Substitutions in a minibinder against exopolyphosphatase

The binder covered a mostly helical surface of exopolyphosphatase from Pseudomonadota, where a nonpolar patch lay among acidic and basic side chains. All structures were computed rather than measured, and so was every effect, which reflected how a prediction model rated the interface.

Target sequence: MNAIQTAYDAIRANLSDSTLITLLHIGDESTAVATSNTDDALIAQQLTVGAVNIARTYFRHNPPTPDEMETAIMVVEDEVIRISPAVNRASQLFTTDPNIAELAQLAGLPLQSETQMSLESVERMFDRLAAVMMGRPAASEGIPADNEFAARLLILREFMHHLQFSAITVVAETMRMSGYADKR

Starting minibinder, 64 residues: MTLEEIRKRLGSREAFRLLAIMQEYLRTGKMSPEDRNYARLMKEAYLENPPRDYRTIKEAIKLA

This is the structural model for those sequences.
């Protein structure tokens, strides 16, 4: 929570006091969700799914098979639905997660301090992954041959889909001035 | 599983079940009667309400 609270405070500083915010961070072993309510308290939830543990547990092949993906979808979906009552559906969805920023770049979105990525873009990325899973080379679809990438995309997609977030705003980390933001 | 149930869920999980059926068929040339019926129902549901921007589902439907 400390890292997600810090990111929340940074995002809050640039918004009106009345704006409701949900912050998402897809970690290695778990996913953190922080959502604001009308009482100014930040409500934190944790999903027991993360990019590494999903990939390690469910993706025996690289790329994953459609069977493996179907199973992983069920697991992630159950976790999202479990925490859904705690998430304010009127909120705006944000992330400072650099791995989600990488997803936005691969979706063709510009590198900038704030980038809005639509659920449609996430869905198209997921279809590109599905094409790789059915035999197309990962390079031809412009995505990493990496099961942790596949798991992160799955978690992001399931979260946005089931909680009805039409977009996620990707906010650059304060450390992007290290020069890495200009590479792609 | 009924056509109506498939229509309600047409998208993520159901789509990947279809892809799994098609991948196994492409690999082995075999499709069980249960899988054949599922693929038929997915094709019928897709033709009534095609999912947007799902190229891989479109290709799987052509094979069904």
């Amino acid at each position: 929570m400390n890292a997600i609270q810090t990111a929340y405070d940074a995002i809050r500083a640039n918004l009106s006091d009345s704006t409701l915010i949900t912050l998402l961070h897809i970690g290695d072993e778990s996913t953190a969700v922080a959502t604001s309510n009308t009482d100014d308290a930040l409500i934190a939830q944790q999903l027991t799914v993360g990019a590494v543990n999903i990939a390690r547990t469910y993706f025996r092949h690289n790329p994953p098979t459609p069977d493996e993906m179907e199973t992983a979808i069920m697991v992630v979906e159950d976790e999202v639905i479990r925490i859904s009552p705690a998430v304010n559906r009127a909120s705006q969805l944000f992330t400072t997660d650099p791995n989600i920023a990488e997803l936005a770049q691969l979706a063709g979105l510009p590198l900038q301090s704030e980038t809005q990525m639509s659920l449609e873009s996430v869905e198209r990325m997921f279809d590109r992954l599905a094409a790789v899973m059915m035999g197309r080379p990962a390079a031809s679809e412009g995505i990493p041959a990496d099961n942790e990438f596949a798991a992160r995309l799955l978690i992001l997609r399931e979260f946005m889909h089931h909680l009805q977030f039409s977009a996620i705003t990707v906010v650059a980390e304060t450390m992007r001035m290290s020069g890495y933001a200009d590479k792609r | 599983m009924t056509l109506e149930e498939i229509r309600k869920r047409l998208g993520s999980r159901e789509a990947f079940r279809l892809l799994a059926i098609m991948q196994e068929y492409l690999r082995t040339g075999k499709m069980s009667p249960e899988d054949r019926n599922y693929a038929r129902l997915m094709k019928e549901a897709y033709l009534e309400n095609p999912p947007r921007d799902y190229r891989t589902i479109k290709e799987a439907i052509k094979l069904a």

The binder's second helix laid F16, L19, A20 and Q23 across the patch around target P66. Further along the binder, a loop and the start of the fourth helix met target E123 and D127. Each variant was made from, and compared with, the best design so far, called the current lead.

F16Y left predicted binding about the same. Like phenylalanine, tyrosine sat against target P66, M69, E70, I73, F126, A130 and M133, suggesting that the shared ring mattered more than the added hydroxyl. The starting design remained the current lead.

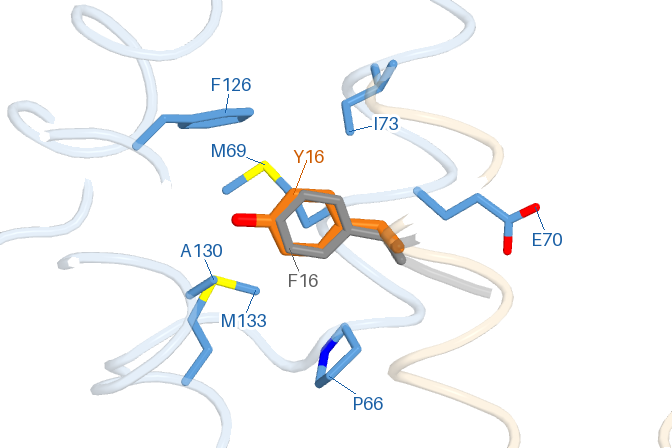
F16Y among target residues including P66, I73 and F126, with the old side chain gray, the new one orange and the target's residues blue. These views use one predicted model apiece and draw its polar contacts as dashes; the text counts only contacts that most of the models share.

Y54W gave a better predicted binder and became the current lead. In this loop position, tyrosine had touched and hydrogen-bonded to target E123. Tryptophan kept the hydrogen bond and rested on target F126 and D127, so its larger ring probably covered the surface more fully.

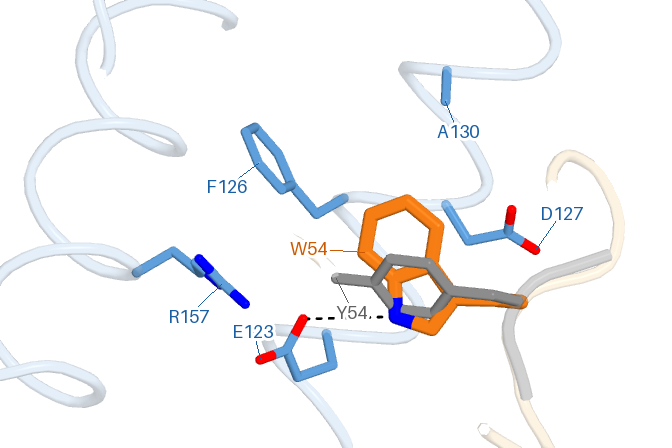
Y54W beside target E123, F126 and D127.

R13E brought a large predicted loss and was dropped. Arginine in the second helix had lain against target I73 and M74, whereas the variant could not be placed reliably. With target E70 and E77 nearby, reversing the charge plausibly introduced repulsion.

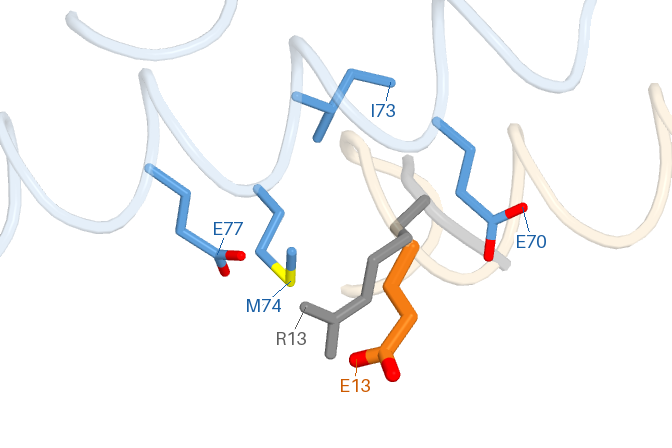
R13E laid onto the earlier pose, with target E70, I73, M74 and E77.

With S12R+E59Y, computed binding went down sharply, and neither substitution was kept. Binder S12, in the second helix, had only grazed target I73 and R157, while E59, in the fourth, had no consistent contact. The variant had no dependable modelled position, and the blame could not be divided.

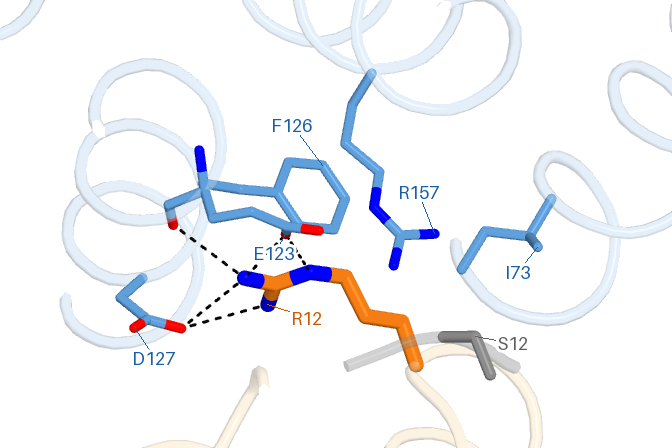
S12R near target I73, E123, F126 and R157.

I6M+G11D was predicted to improve binding, and both were carried forward. Position 6, in the first helix, made no lasting target contact with either side chain. The loop glycine had merely brushed target R157, but aspartate formed a salt bridge with it, and also touched and hydrogen-bonded to target H161. That made D11 the likelier contributor, although the pair did not isolate it.

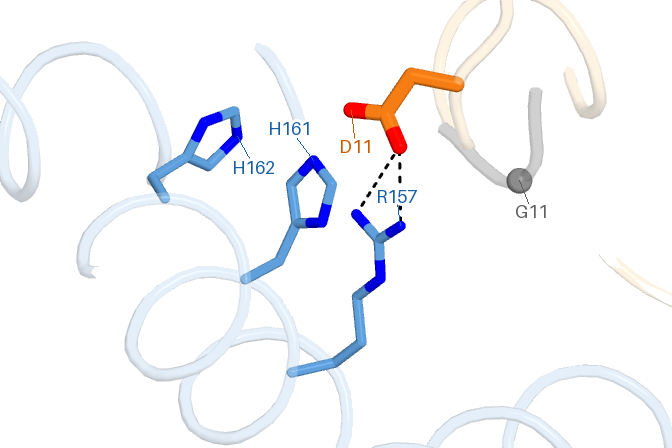
G11D beside target R157, H161 and H162.

The predicted effect of R55E was strongly negative, so arginine stayed. At the start of the fourth helix, it had formed a salt bridge with target E141 and a backbone hydrogen bond to target D127, despite lying near the positive target R136. No trustworthy arrangement emerged for the variant, perhaps because glutamate faced those acidic groups with a charge like their own.

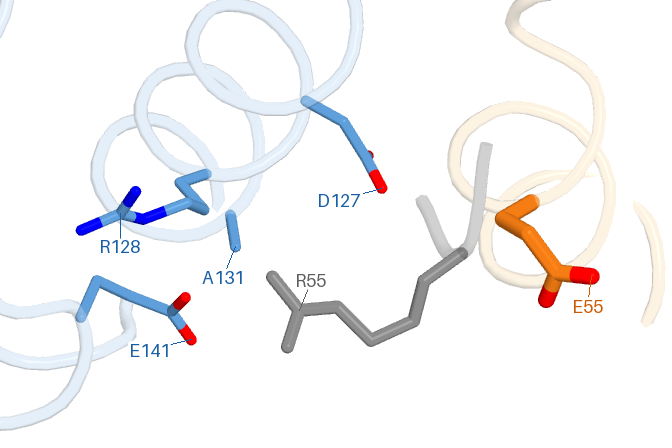
R55E laid onto the earlier pose, with target D127, R128, A131 and E141.

R13P+R52F+R55P made a far poorer predicted binder and was set aside. Binder R13 had leaned on target E70, I73 and M74, while loop residue R52 had paired with target E123, and R55 with target E141. The new complex was too uncertain to interpret. Proline lacks a backbone amide hydrogen and can disrupt helices, a plausible cause that this combination could not establish.

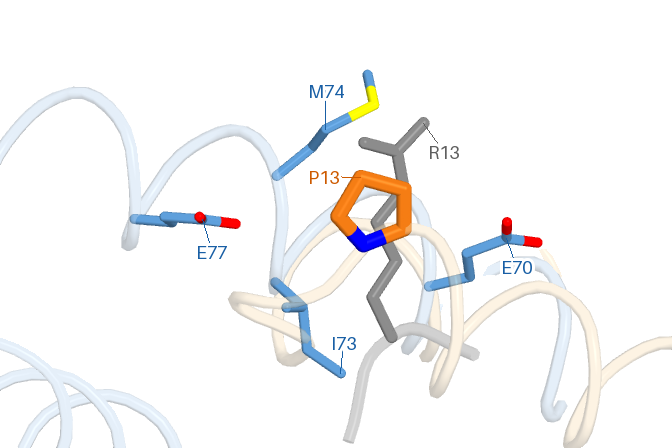
R13P laid onto the earlier pose, with target E70, I73, M74 and E77.

A60M was essentially neutral for predicted binding and was not retained. Alanine in the fourth helix had no regular partner on the target, whereas methionine reached target M134. Nearby, binder T56 gained a hydrogen bond to the backbone of target D127 but stopped resting on A131, so the changes may have offset each other.

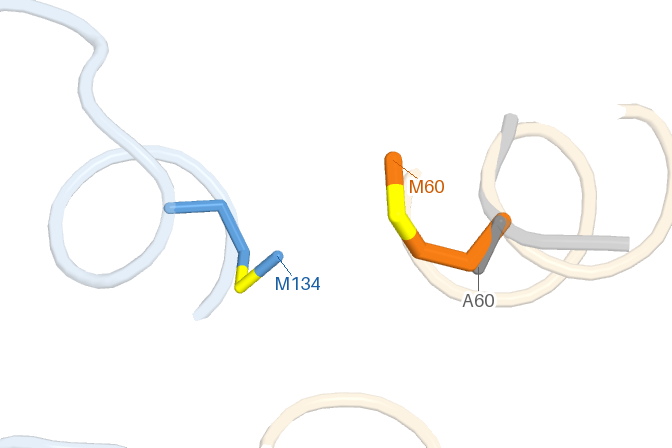
A60M beside target M134.

R52F alone produced a large predicted gain and joined the current lead. Arginine had made a salt bridge with target E123 but sat close to the like charge of target R157. Phenylalanine only skimmed R157, and binder W54 recovered a hydrogen bond to E123 that had lapsed. Relief of repulsion seemed a better explanation than new packing. The result also pointed to the prolines in the earlier triple variant.

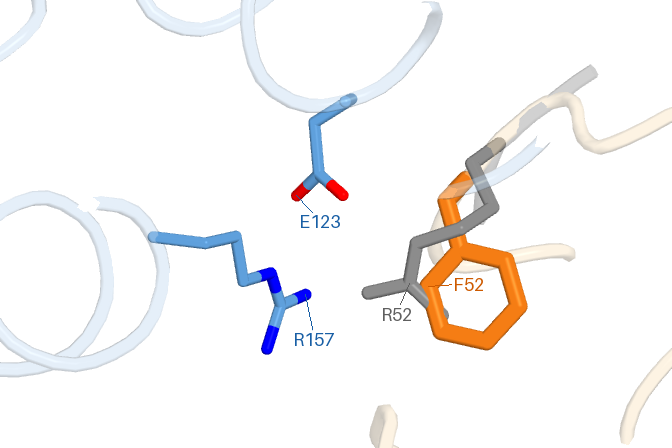
R52F with target E123 and R157.

On its own, S12R was predicted to impair binding severely, and serine was retained. In the current lead, it hydrogen-bonded to target R157 and E158. Arginine gave up those bonds, lay against target E123, F126 and R157, and formed a salt bridge with E123, which lost its hydrogen bond to binder W54. A bulky positive group beside R157 apparently cost more than the new contacts returned.

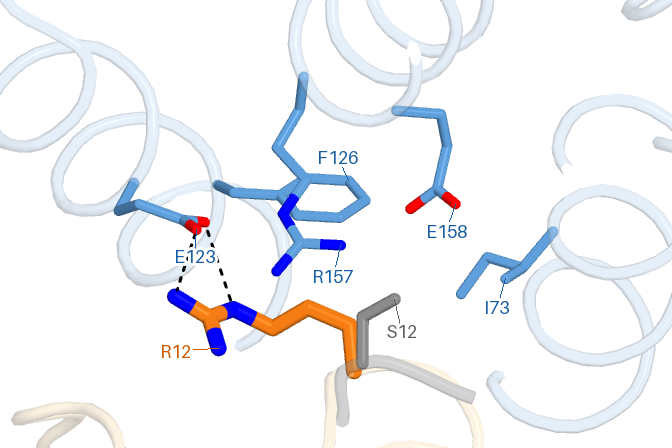
S12R among target E123, F126, R157 and E158.

Computed binding fell steeply with D11I+R13Y+R17A, which was discarded. It replaced the aspartate that engaged target R157 and H161, along with second-helix arginines that covered target I73 and M74 (R13) and E70 (R17). The variant's placement was unreliable, and any of the substitutions could have contributed.

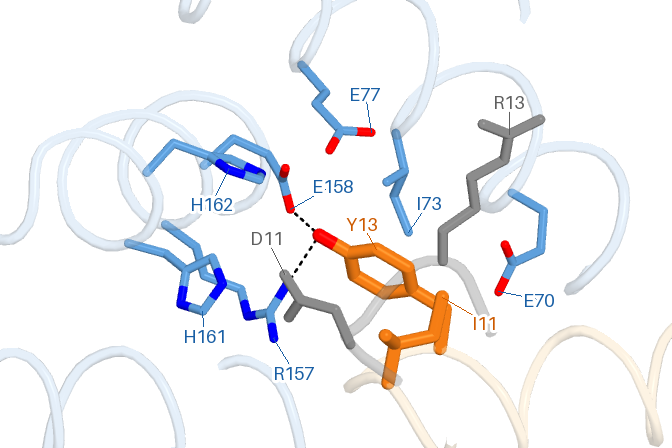
R13Y and D11I with target residues including E70, I73, R157 and H161.

D11T was a poorer predicted binder, leaving the current lead unchanged. Threonine held no stable target contact, giving up both the salt bridge to target R157 and the hydrogen bond to H161. Polarity alone seemed insufficient in this loop, supporting a role for aspartate's negative charge.

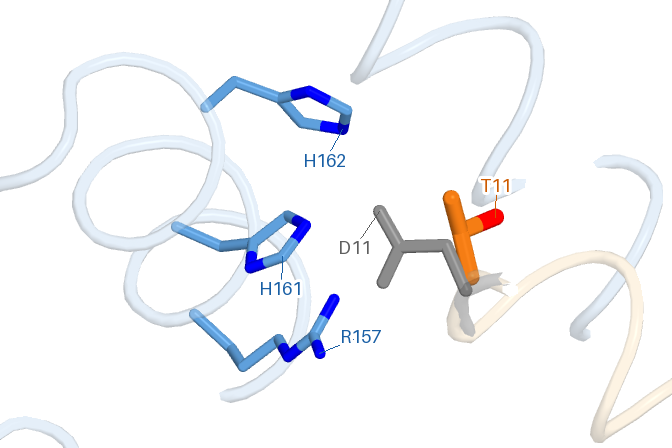
D11T beside target R157, H161 and H162.

L18F+M42F+A64L had a positive predicted effect, and all were carried forward. These positions, in the second helix, third helix and chain end, made no sustained target contact before or after, so their own contacts did not explain the result. Elsewhere, binder F52 settled against target E123, W54 reached target A130, and T56 hydrogen-bonded to the backbone of target D127. The larger side chains may have adjusted the binder's internal packing.

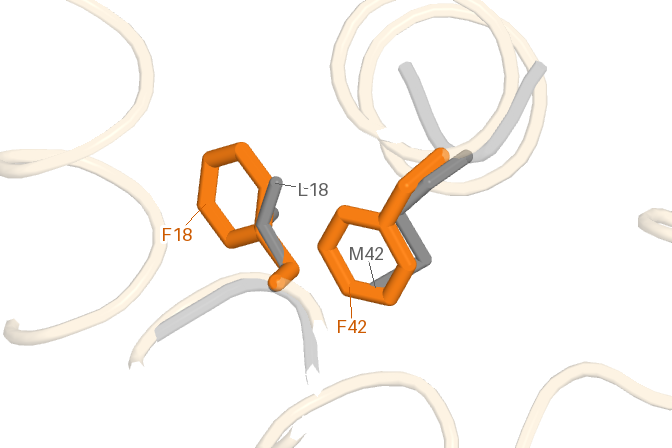
L18F and M42F, with no target residue close enough to be drawn.

W54R led to a predicted loss and was rejected. Tryptophan had covered target F126, D127 and A130. Arginine kept the D127 contact and paired with target E123, but approached the positive R157, while binder S12 lost its hydrogen bonds to target R157 and E158. Charge pairing apparently could not replace the broad ring.

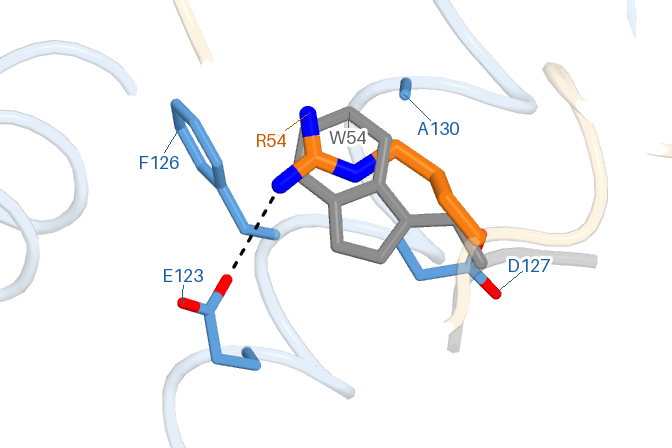
W54R with target E123, F126, D127 and A130.

Computed binding also went down with W54K, so tryptophan stayed. Lysine touched target D127 and bonded to the side chain and backbone of target E123, but left F126 and A130. As with arginine, binder R55 gained a salt bridge to D127 and F52 lost contact with E123. Because lysine showed no close approach to target R157, lost packing was the likelier shared cause.

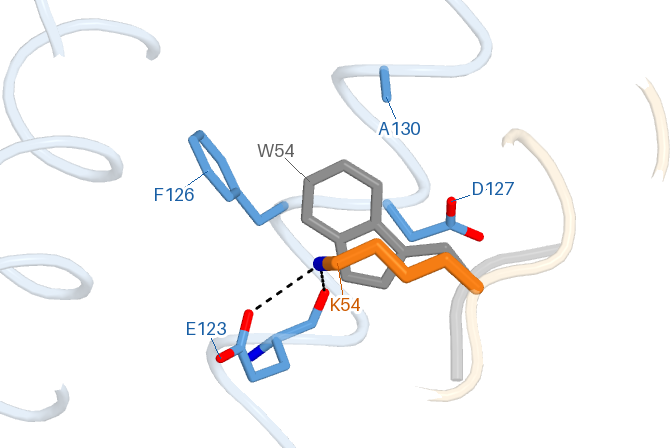
W54K with target E123, F126, D127 and A130.

The best design overall carried I6M+G11D+L18F+M42F+R52F+Y54W+A64L. It was a far better predicted binder than the start, with a confidently modelled interface.

Final sequence: MTLEEMRKRLDSREAFRFLAIMQEYLRTGKMSPEDRNYARLFKEAYLENPPFDWRTIKEAIKLL

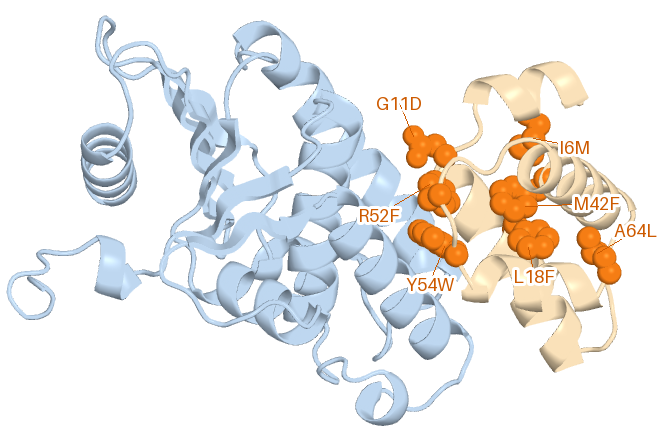
The final complex, with the target pale blue, the binder pale orange and side chains that differ from the start as orange spheres.

Overall, the predictions favored a binder whose second helix covered the target's nonpolar patch with an aromatic ring at 16, supported by L19, A20 and Q23, while T56 held target D127. Near target R157, they preferred aspartate at binder position 11, a small hydrogen-bonding serine at 12 and uncharged phenylalanine at 52. Tryptophan suited 54, arginine suited 13 and 55, and larger nonpolar residues at 18, 42 and 64 helped as a group. The predictions argued against glutamate at 13 or 55, probably proline there too, and positive side chains at 12, 52 or 54, even when these formed a salt bridge with target E123.